# Designing a minibinder against an RsbRD N-terminal domain

How can a small helical protein cover a surface that is both oily and charged? The target is a bacterial RsbT co-antagonist protein RsbRD N-terminal domain-containing protein, of which the sequence here may be a single domain. The site mixes leucines and a tryptophan with acidic and basic side chains, so a binder has to bury nonpolar surface without stranding nearby charges.

All structures and effects on binding described here are computed predictions, not measurements.

Target sequence: MIVTTRLVRLIETHAAPLTERLAGRLRTDPRTAAYRRLDDREIRSRTERVYRNLGLWLDQASDERVEAEYLQLGRERRRGGIPLSHVVAALLLTRRTLWEFVESEAAGDTALDLRQQLDLELLVVRFFDRAIYHTIRGYEAA

Starting binder, 81 residues: SREEFEAVRRAGEARMEAALRLRRRRRGGVDTEEEREYQRRKRRRFERVAEELAGIYAATGDLALVADALSAFYILLRLNL

Here is the predicted structure of the unmutated complex.
């Protein structure tokens, strides 16, 4: 159901500045301190892919792709020696950065705008719940 | 009635204020300028939404629509504590 298309497009067109902000947070936040050891270019590429293609990732038709992507992420972070709590914190910061942008850039203050934002938030929660679950699965299996 | 609308509006505002207090507590209770600006934005958004809902209610009498919209406002706050 595409009730949040405007907000999704807004996020996607701002993927680069969102990525820059998240990358800075990952480097400085104590909960993700281990991310300083990771290749910055790879972190930025992965993050930007999420923001730039948000509508794709939120679509239930992408569920198998989400599973595969985050299983692989979990394996990679385990092999890289990144503590699991830092990996989860990074996913939570990815969502937080997105929500702060929506809060600051949300257009309109109508009942319809609230419904659209709520619909988006619920889709994003579902996506990150699955991303975290499969990241943990990949981490455990490595 | 107008009294019913005002009761629903007042309840929604109280829920918003409770959520904002919880947010402050979770962030250490210190009012940074960033946190004060966040709260001002939320209150302004609530006022604008409530004004629109008052107009809709005056035109339609649909109290359920008013309650649903204010509940959505509250849920958004709780998801982002």
């Amino acid at each position: 159901m595409i009730v949040t298309t405007r907000l999704v497009r807004l996020i996607e067109t701002h993927a680069a500045p969102l990525t820059e902000r998240l990358a800075g947070r990952l480097r400085t936040d104590p909960r993700t301190a281990a991310y300083r050891r990771l290749d910055d270019r790879e972190i930025r590429s992965r993050t930007e892919r999420v923001y730039r293609n948000l509508g794709l990732w939120l679509d239930q038709a992408s569920d198998e792709r989400v599973e595969a992507e985050y299983l692989q992420l979990g394996r990679e972070r385990r092999r890289g020696g990144i503590p699991l709590s830092h990996v989860v914190a990074a996913l939570l910061l990815t969502r937080r950065t997105l929500w702060e942008f929506v809060e600051s850039e949300a257009a309109g203050d109508t009942a319809l705008d609230l419904r659209q934002q709520l619909d988006l938030e619920l889709l994003v929660v579902r996506f990150f719940d699955r991303a975290i679950y499969h990241t943990i699965r990949g981490y455990e299996a490595a | 009635s107008r009294e019913e609308f005002e009761a629903v509006r007042r309840a929604g505002e109280a829920r918003m204020e409770a959520a904002l207090r919880l947010r402050r507590r979770r962030r250490g209770g210190v009012d940074t300028e960033e946190e004060r600006e966040y709260q001002r934005r939320k209150r302004r958004r609530f006022e604008r939404v409530a004004e629109e809902l008052a107009g809709i209610y005056a035109a339609t009498g649909d109290l359920a629509l008013v309650a649903d919209a204010l509940s959505a406002f509250y849920i958004l706050l709780r998801l982002n504590l």

Helix 2 of the binder faces target Glu103 and the loop around Asp109, while helix 3 lies against target Trp99, Leu114, Leu118 and Glu121. Each design is built from and compared with the working design, the best so far, which is initially the starting binder. Mutations always refer to the binder.

## 1. R48Y and L76N

R48Y with L76N is predicted to hurt binding severely. In the working design, binder Arg48 forms a salt bridge with target Asp109, and binder Leu76 packs against target Gln117, Leu118 and Glu121. Tyrosine lacks the positive charge, and asparagine puts a polar amide on a partly oily patch. The variant has no reliable placement on the target, and either mutation could be responsible.

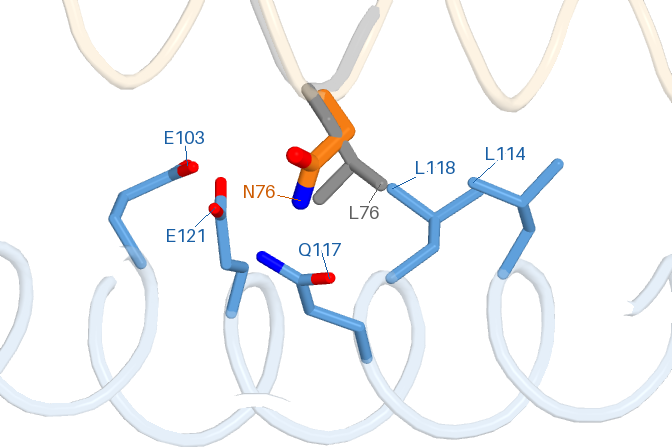
L76N overlaid on the earlier pose, with the old side chain in gray, the new one in orange, and target residues including Gln117, Leu118 and Glu121 in blue. The close-ups each come from a single predicted structure, whose polar contacts are dashed; some don't hold up in repeat predictions, and the text doesn't count them.

## 2. R48Y and N80D

Once R48Y and N80D are made, the binder is expected to grip the target far more loosely than the working design does. Binder Asn80 normally rests on target Trp99 and hydrogen-bonds to target Glu121. Aspartate has a similar shape but would face that glutamate with a like charge. With the Arg48 salt bridge also gone, repulsion and lost attraction may both explain why no convincing complex emerges.

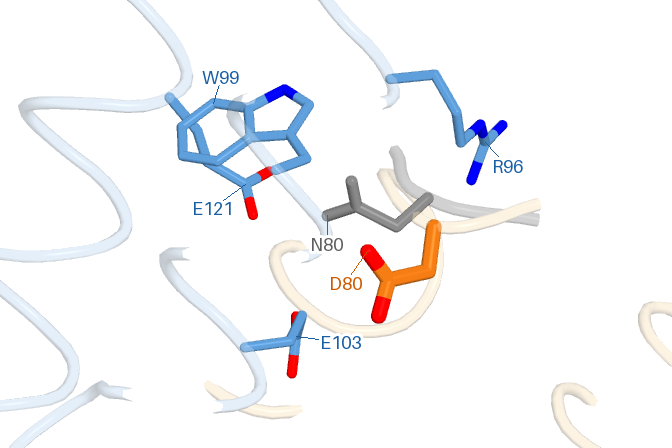
N80D overlaid on the earlier pose, near target Arg96, Trp99 and Glu121.

## 3. F73Y and L76F

F73Y with L76F likely disfavors complex formation strongly. Binder Phe73 packs on target Leu114, where an added hydroxyl might be buried without a partner. At position 76, phenylalanine stays nonpolar but is larger and flatter than leucine. Poor fit is a plausible cause, though the modelled pose is too uncertain to show it.

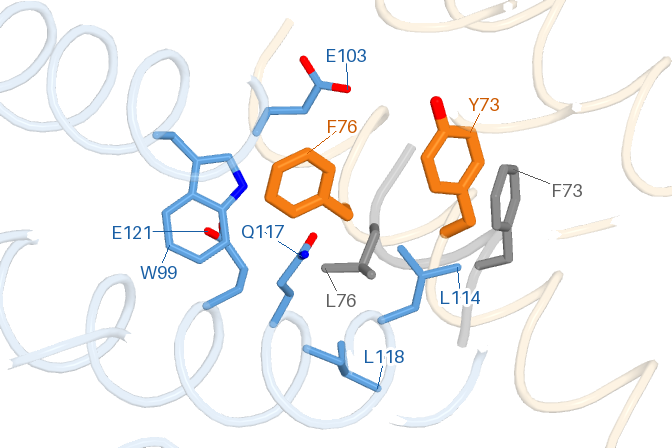
L76F and F73Y beside target Leu114, Gln117, Leu118 and Glu121.

## 4. R45K and E52M

For R45K with E52M, predicted affinity shows a steep decline from the working design. Binder Arg45 pairs with target Asp109 and hydrogen-bonds to target Gln117. Lysine keeps the charge but lacks the broad guanidinium group that can reach several partners at once. Methionine cannot reproduce the polar link between binder Glu52 and the backbone of target Ala111. No trustworthy pose remains to separate these effects.

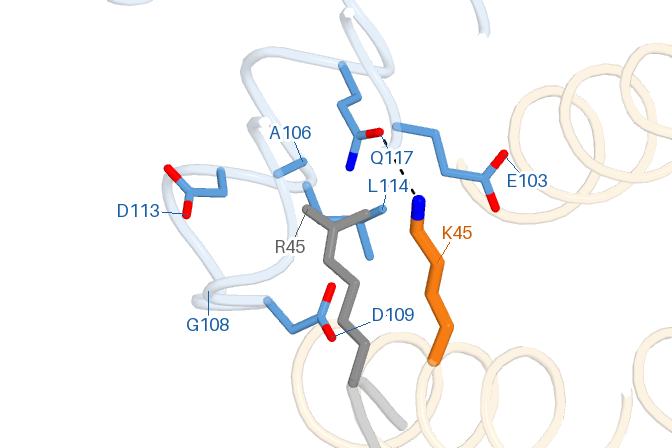
R45K near target Glu103, Asp109 and Gln117.

## 5. R45K and A69E

Evaluated together, R45K and A69E are predicted to hurt binding badly. Binder Ala69 only grazes target Ala111 and Leu114, so glutamate brings bulk and charge to a nonpolar spot. The binder again finds no dependable position. Lysine at 45 is shared with design 4, which casts suspicion on it without isolating it.

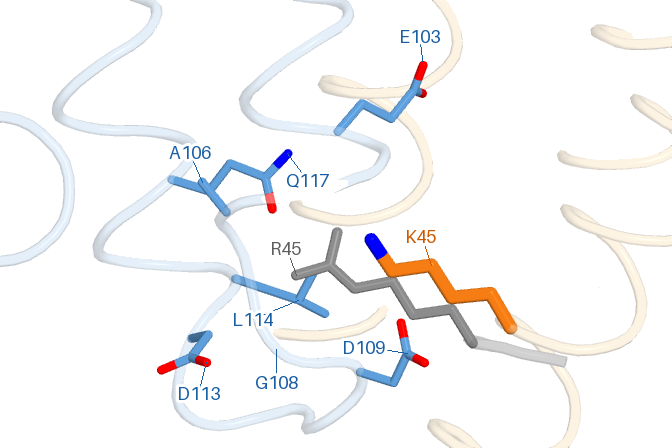
R45K with target Gly108, Asp109 and Gln117 among its surroundings.

## 6. L76N and L79I

With L76N and L79I in place, the predicted grip is much looser than the working design's, and the docking is unresolved. Binder Leu79 lies against target Glu121, and isoleucine keeps its nonpolar character while moving the branch closer to the backbone. L76N is the bigger chemical change, so lost packing around target Leu118 is a reasonable suspect.

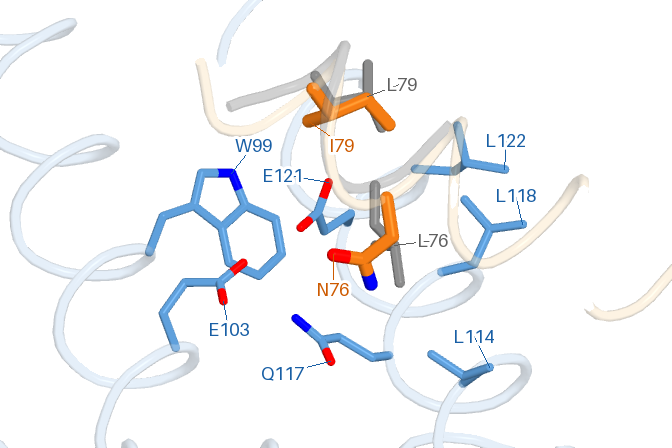
L76N and L79I overlaid on the earlier pose, near target Trp99, Leu118 and Glu121.

## 7. R45K and L79Q

R45K with L79Q is likely to disfavor complex formation heavily. Glutamine makes the binder's contact with target Glu121 polar, while lysine again replaces the arginine that links target Asp109 and Gln117. The complex cannot be modelled with confidence. The same result with different partner mutations suggests that charge alone is not enough at position 45.

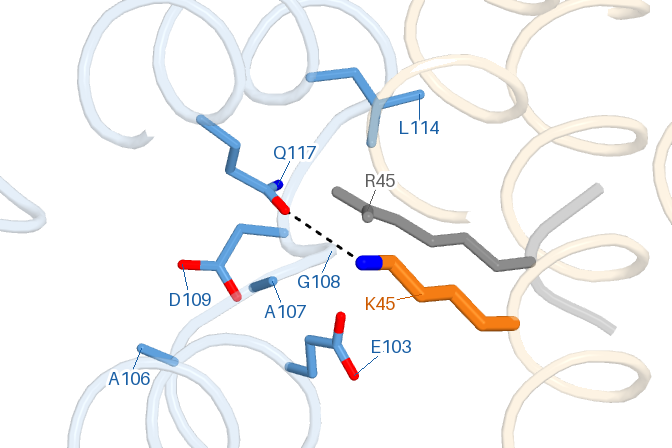
R45K in the neighborhood of target Asp109, Leu114 and Gln117.

## 8. R45N and E52V

Predicted affinity falls far below the working design's with R45N and E52V. Asparagine is neutral and probably too short to span target Asp109 and Gln117 as binder Arg45 does. Valine has no side-chain group to hydrogen-bond with the target loop and is also a weak helix former. The variant yields no credible arrangement, so these reasons remain inferences.

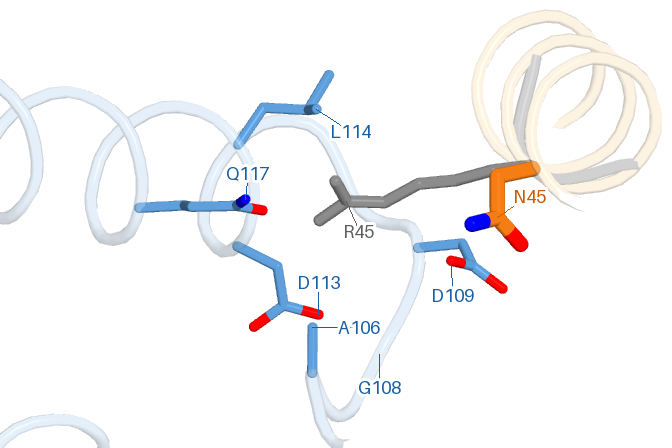
R45N overlaid on the earlier pose, near target Asp109 and Gln117.

## 9. R27A and L76Y

The evaluation of R27A with L76Y predicts serious harm to binding. Binder Arg27, on helix 1, sits near target Arg96, so alanine should remove some repulsion. Any such benefit is hidden, because the binder no longer settles into a clear pose. As in design 3, an aromatic ring at 76 may fit poorly where leucine meets target Gln117, Leu118 and Glu121.

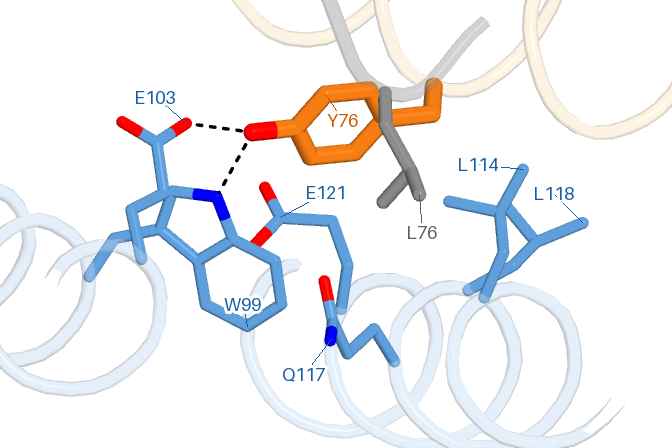
L76Y beside target Gln117, Leu118 and Glu121.

## 10. E52N

Once E52N is made, the binder is expected to hold the target more tightly than the working design does. Binder Glu52 packs on target Thr110 and hydrogen-bonds to the backbone of Ala111, whereas Asn52 only brushes target Asp109 and Thr110. Binder Ala69 now packs on target Ala111.

This mutation stands alone, so it earns the credit despite giving up a hydrogen bond. A shorter, neutral side chain may sit more easily beside the acidic loop and let helix 3 approach. Methionine and valine also remove the charge, but their effects are confounded by mutations at Arg45. E52N enters the working design.

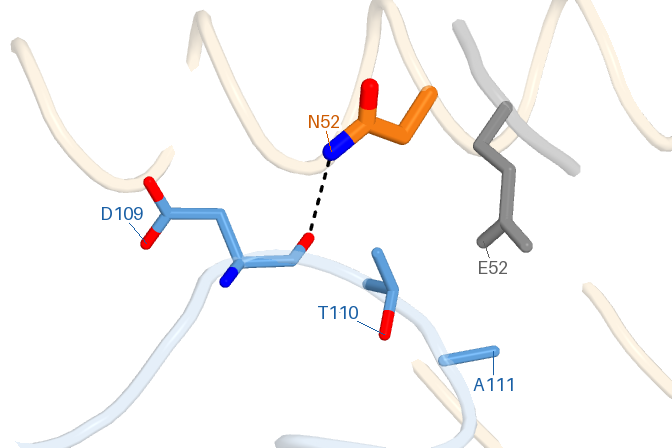
E52N next to target Asp109, Thr110 and Ala111.

## 11. L76N and L79V

L76N with L79V likely weighs heavily against complex formation. In the current working design, binder Leu76 also reaches target Leu114, and binder Leu79 packs on target Trp99. Asparagine and valine both offer less nonpolar surface to these residues, and no stable placement is found. L76N fares as poorly here as it does before E52N.

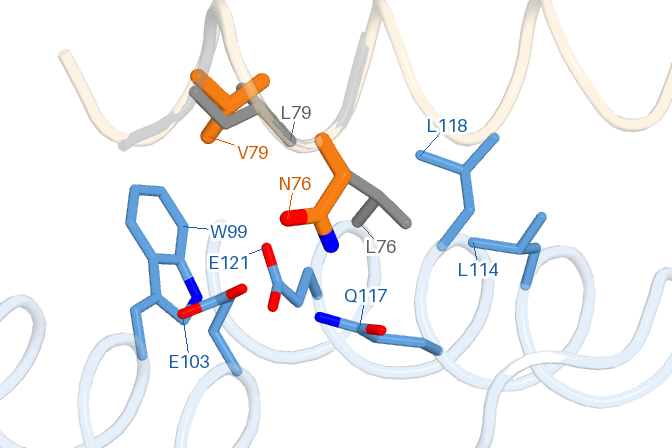
L76N and L79V overlaid on the earlier pose, near target Trp99, Leu114 and Leu118.

## 12. I56T and I75T

For I56T with I75T, predicted affinity shows an improvement over the working design. Binder Ile56 has only a marginal contact with target Ala111, and Thr56 has no consistent one. Thr75 packs on target Leu118 as isoleucine does. Elsewhere, binder Leu65 gains packing on target Ala111, and binder Leu76 on target Trp99.

The smaller side chains may let the binder seat differently, but the contacts do not show which mutation matters. Both are carried forward.

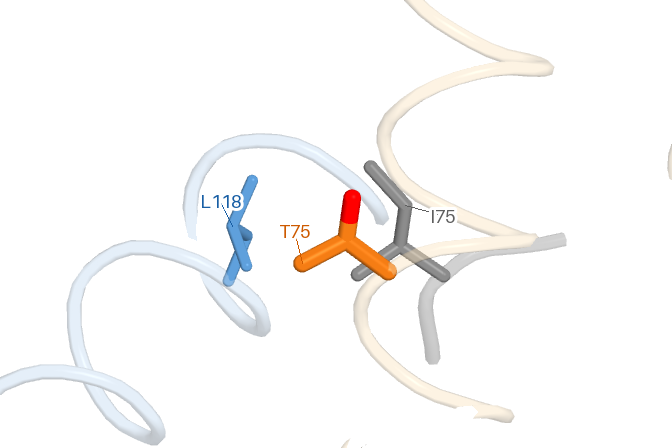
I75T against target Leu118.

## 13. R41Y and L79F

When evaluated, R41Y with L79F is predicted to hurt binding. Binder Arg41 only skims target Glu103, while Tyr41 hydrogen-bonds to that residue's backbone, and binder Tyr38 also gains a hydrogen bond to it. Phe79 keeps the packing on target Glu121 and adds Leu118, but the backbone hydrogen bond between Leu79 and target Arg95 disappears.

That loss, or the removal of a positive charge near target Glu103, may outweigh the new contacts. Neither mutation is kept.

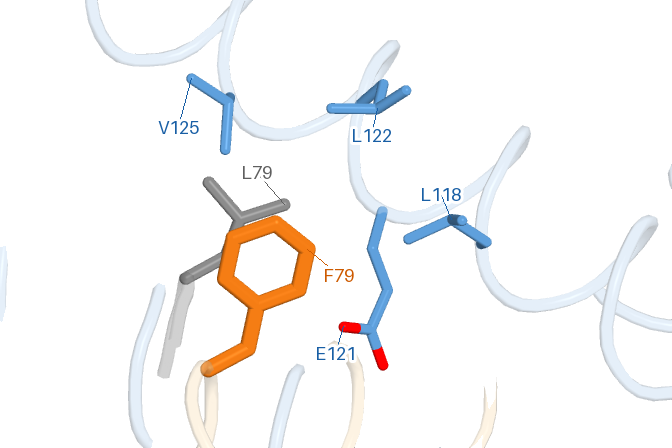
L79F near target Leu118, Glu121, Leu122 and Val125.

## 14. R45L and L81H

Once R45L and L81H are made, the binder is predicted to grip far more weakly than the working design. By now binder Arg45 forms salt bridges with target Glu103 and Asp109, and hydrogen bonds with target Gln117 and the Gly108 backbone. A leucine side chain can make none of these. Terminal binder Leu81 only grazes target Arg96, so R45L is the likelier reason that the pose becomes indeterminate.

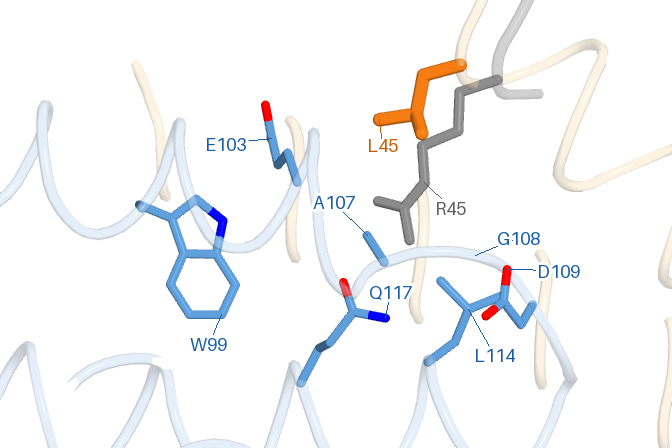
R45L amid target Glu103, Gly108, Asp109 and Gln117.

## 15. R48H and A72L

R48H with A72L likely disfavors complex formation. Binder His48 still packs on target Asp109, but a hydrogen bond replaces the salt bridge. Leu72 extends the alanine's contact with target Leu114 to Arg115. Binder Asn52 gains a hydrogen bond to the target Asp109 backbone, and binder Leu76 gains packing on target Leu114.

Meanwhile, binder Leu65, Thr75 and Leu76 lose their packing on target Ala111, Leu118 and Trp99, respectively. The weaker attraction to Asp109 could explain the decline, although the leucine may contribute. The working design is unchanged.

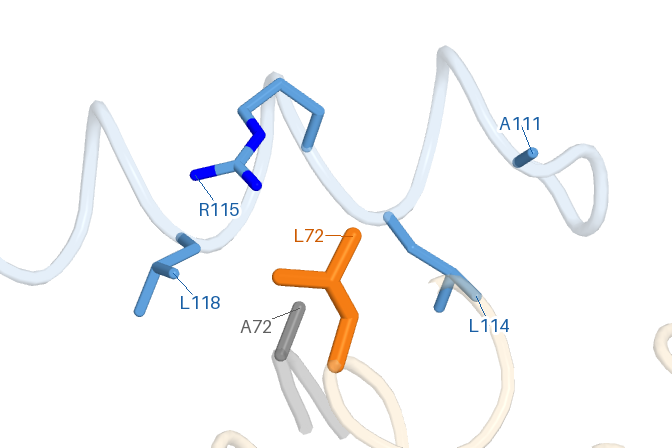
A72L beside target Ala111, Leu114, Arg115 and Leu118.

## 16. A72I and L81A

Predicted affinity rises above the working design's with A72I and L81A. Binder Ile72 packs on target Leu114, Arg115 and Leu118, where alanine reaches only Leu114. Ala81 makes a backbone hydrogen bond to target Arg96, which Leu81 merely brushes.

Binder Leu65, Thr75 and Leu76 lose the same contacts as in design 15, so those losses alone do not decide the outcome. Here Arg48 is intact, and isoleucine covers target Leu118, which Leu72 does not. Better packing and a better-placed terminus may both contribute, and both mutations are kept.

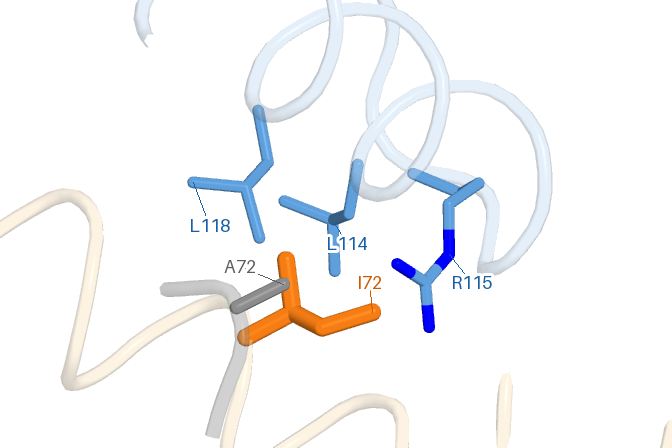
A72I against target Leu114, Arg115 and Leu118.

## The resulting binder

Design 16 is the best overall, carrying E52N, I56T, A72I, I75T and L81A. Its interface is modelled with confidence, and its predicted binding is far better than the starting binder's.

Final sequence: SREEFEAVRRAGEARMEAALRLRRRRRGGVDTEEEREYQRRKRRRFERVAENLAGTYAATGDLALVADALSIFYTLLRLNA

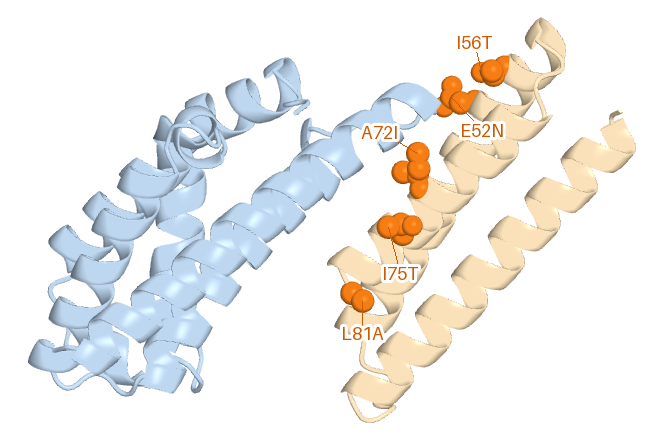
The whole final complex, with the target in pale blue, the binder in pale orange, and side chains that differ from the start as orange spheres.

## What this target wants

On helix 2, the predictions favor positive charge facing target Glu103 and Asp109, supplied by binder Lys42, Arg45 and Arg48. Arg45 appears central, since it also links target Gly108 and Gln117. Beside the target loop, they favor short, neutral asparagine over glutamate at binder position 52.

On helix 3, they favor well-fitted nonpolar side chains. Binder Val49, from helix 2, joins Ile72, Phe73 and Leu76 around target Leu114, with Ile72 and Leu76 also covering Leu118 and Ala69 resting on target Ala111. Binder Leu79 and Asn80 meet target Trp99, and the Asn80 amide serves target Glu121. Threonines at 56 and 75 and a small terminal residue near target Arg96 are compatible with this fit.

The predictions argue against replacing Arg45 or Arg48, placing polar or aromatic side chains at 76, changing Leu79, and adding acids at 69 or 80. These warnings all come from paired mutations, and they are best supported at 45 and 76, where varied replacements consistently accompany large predicted losses.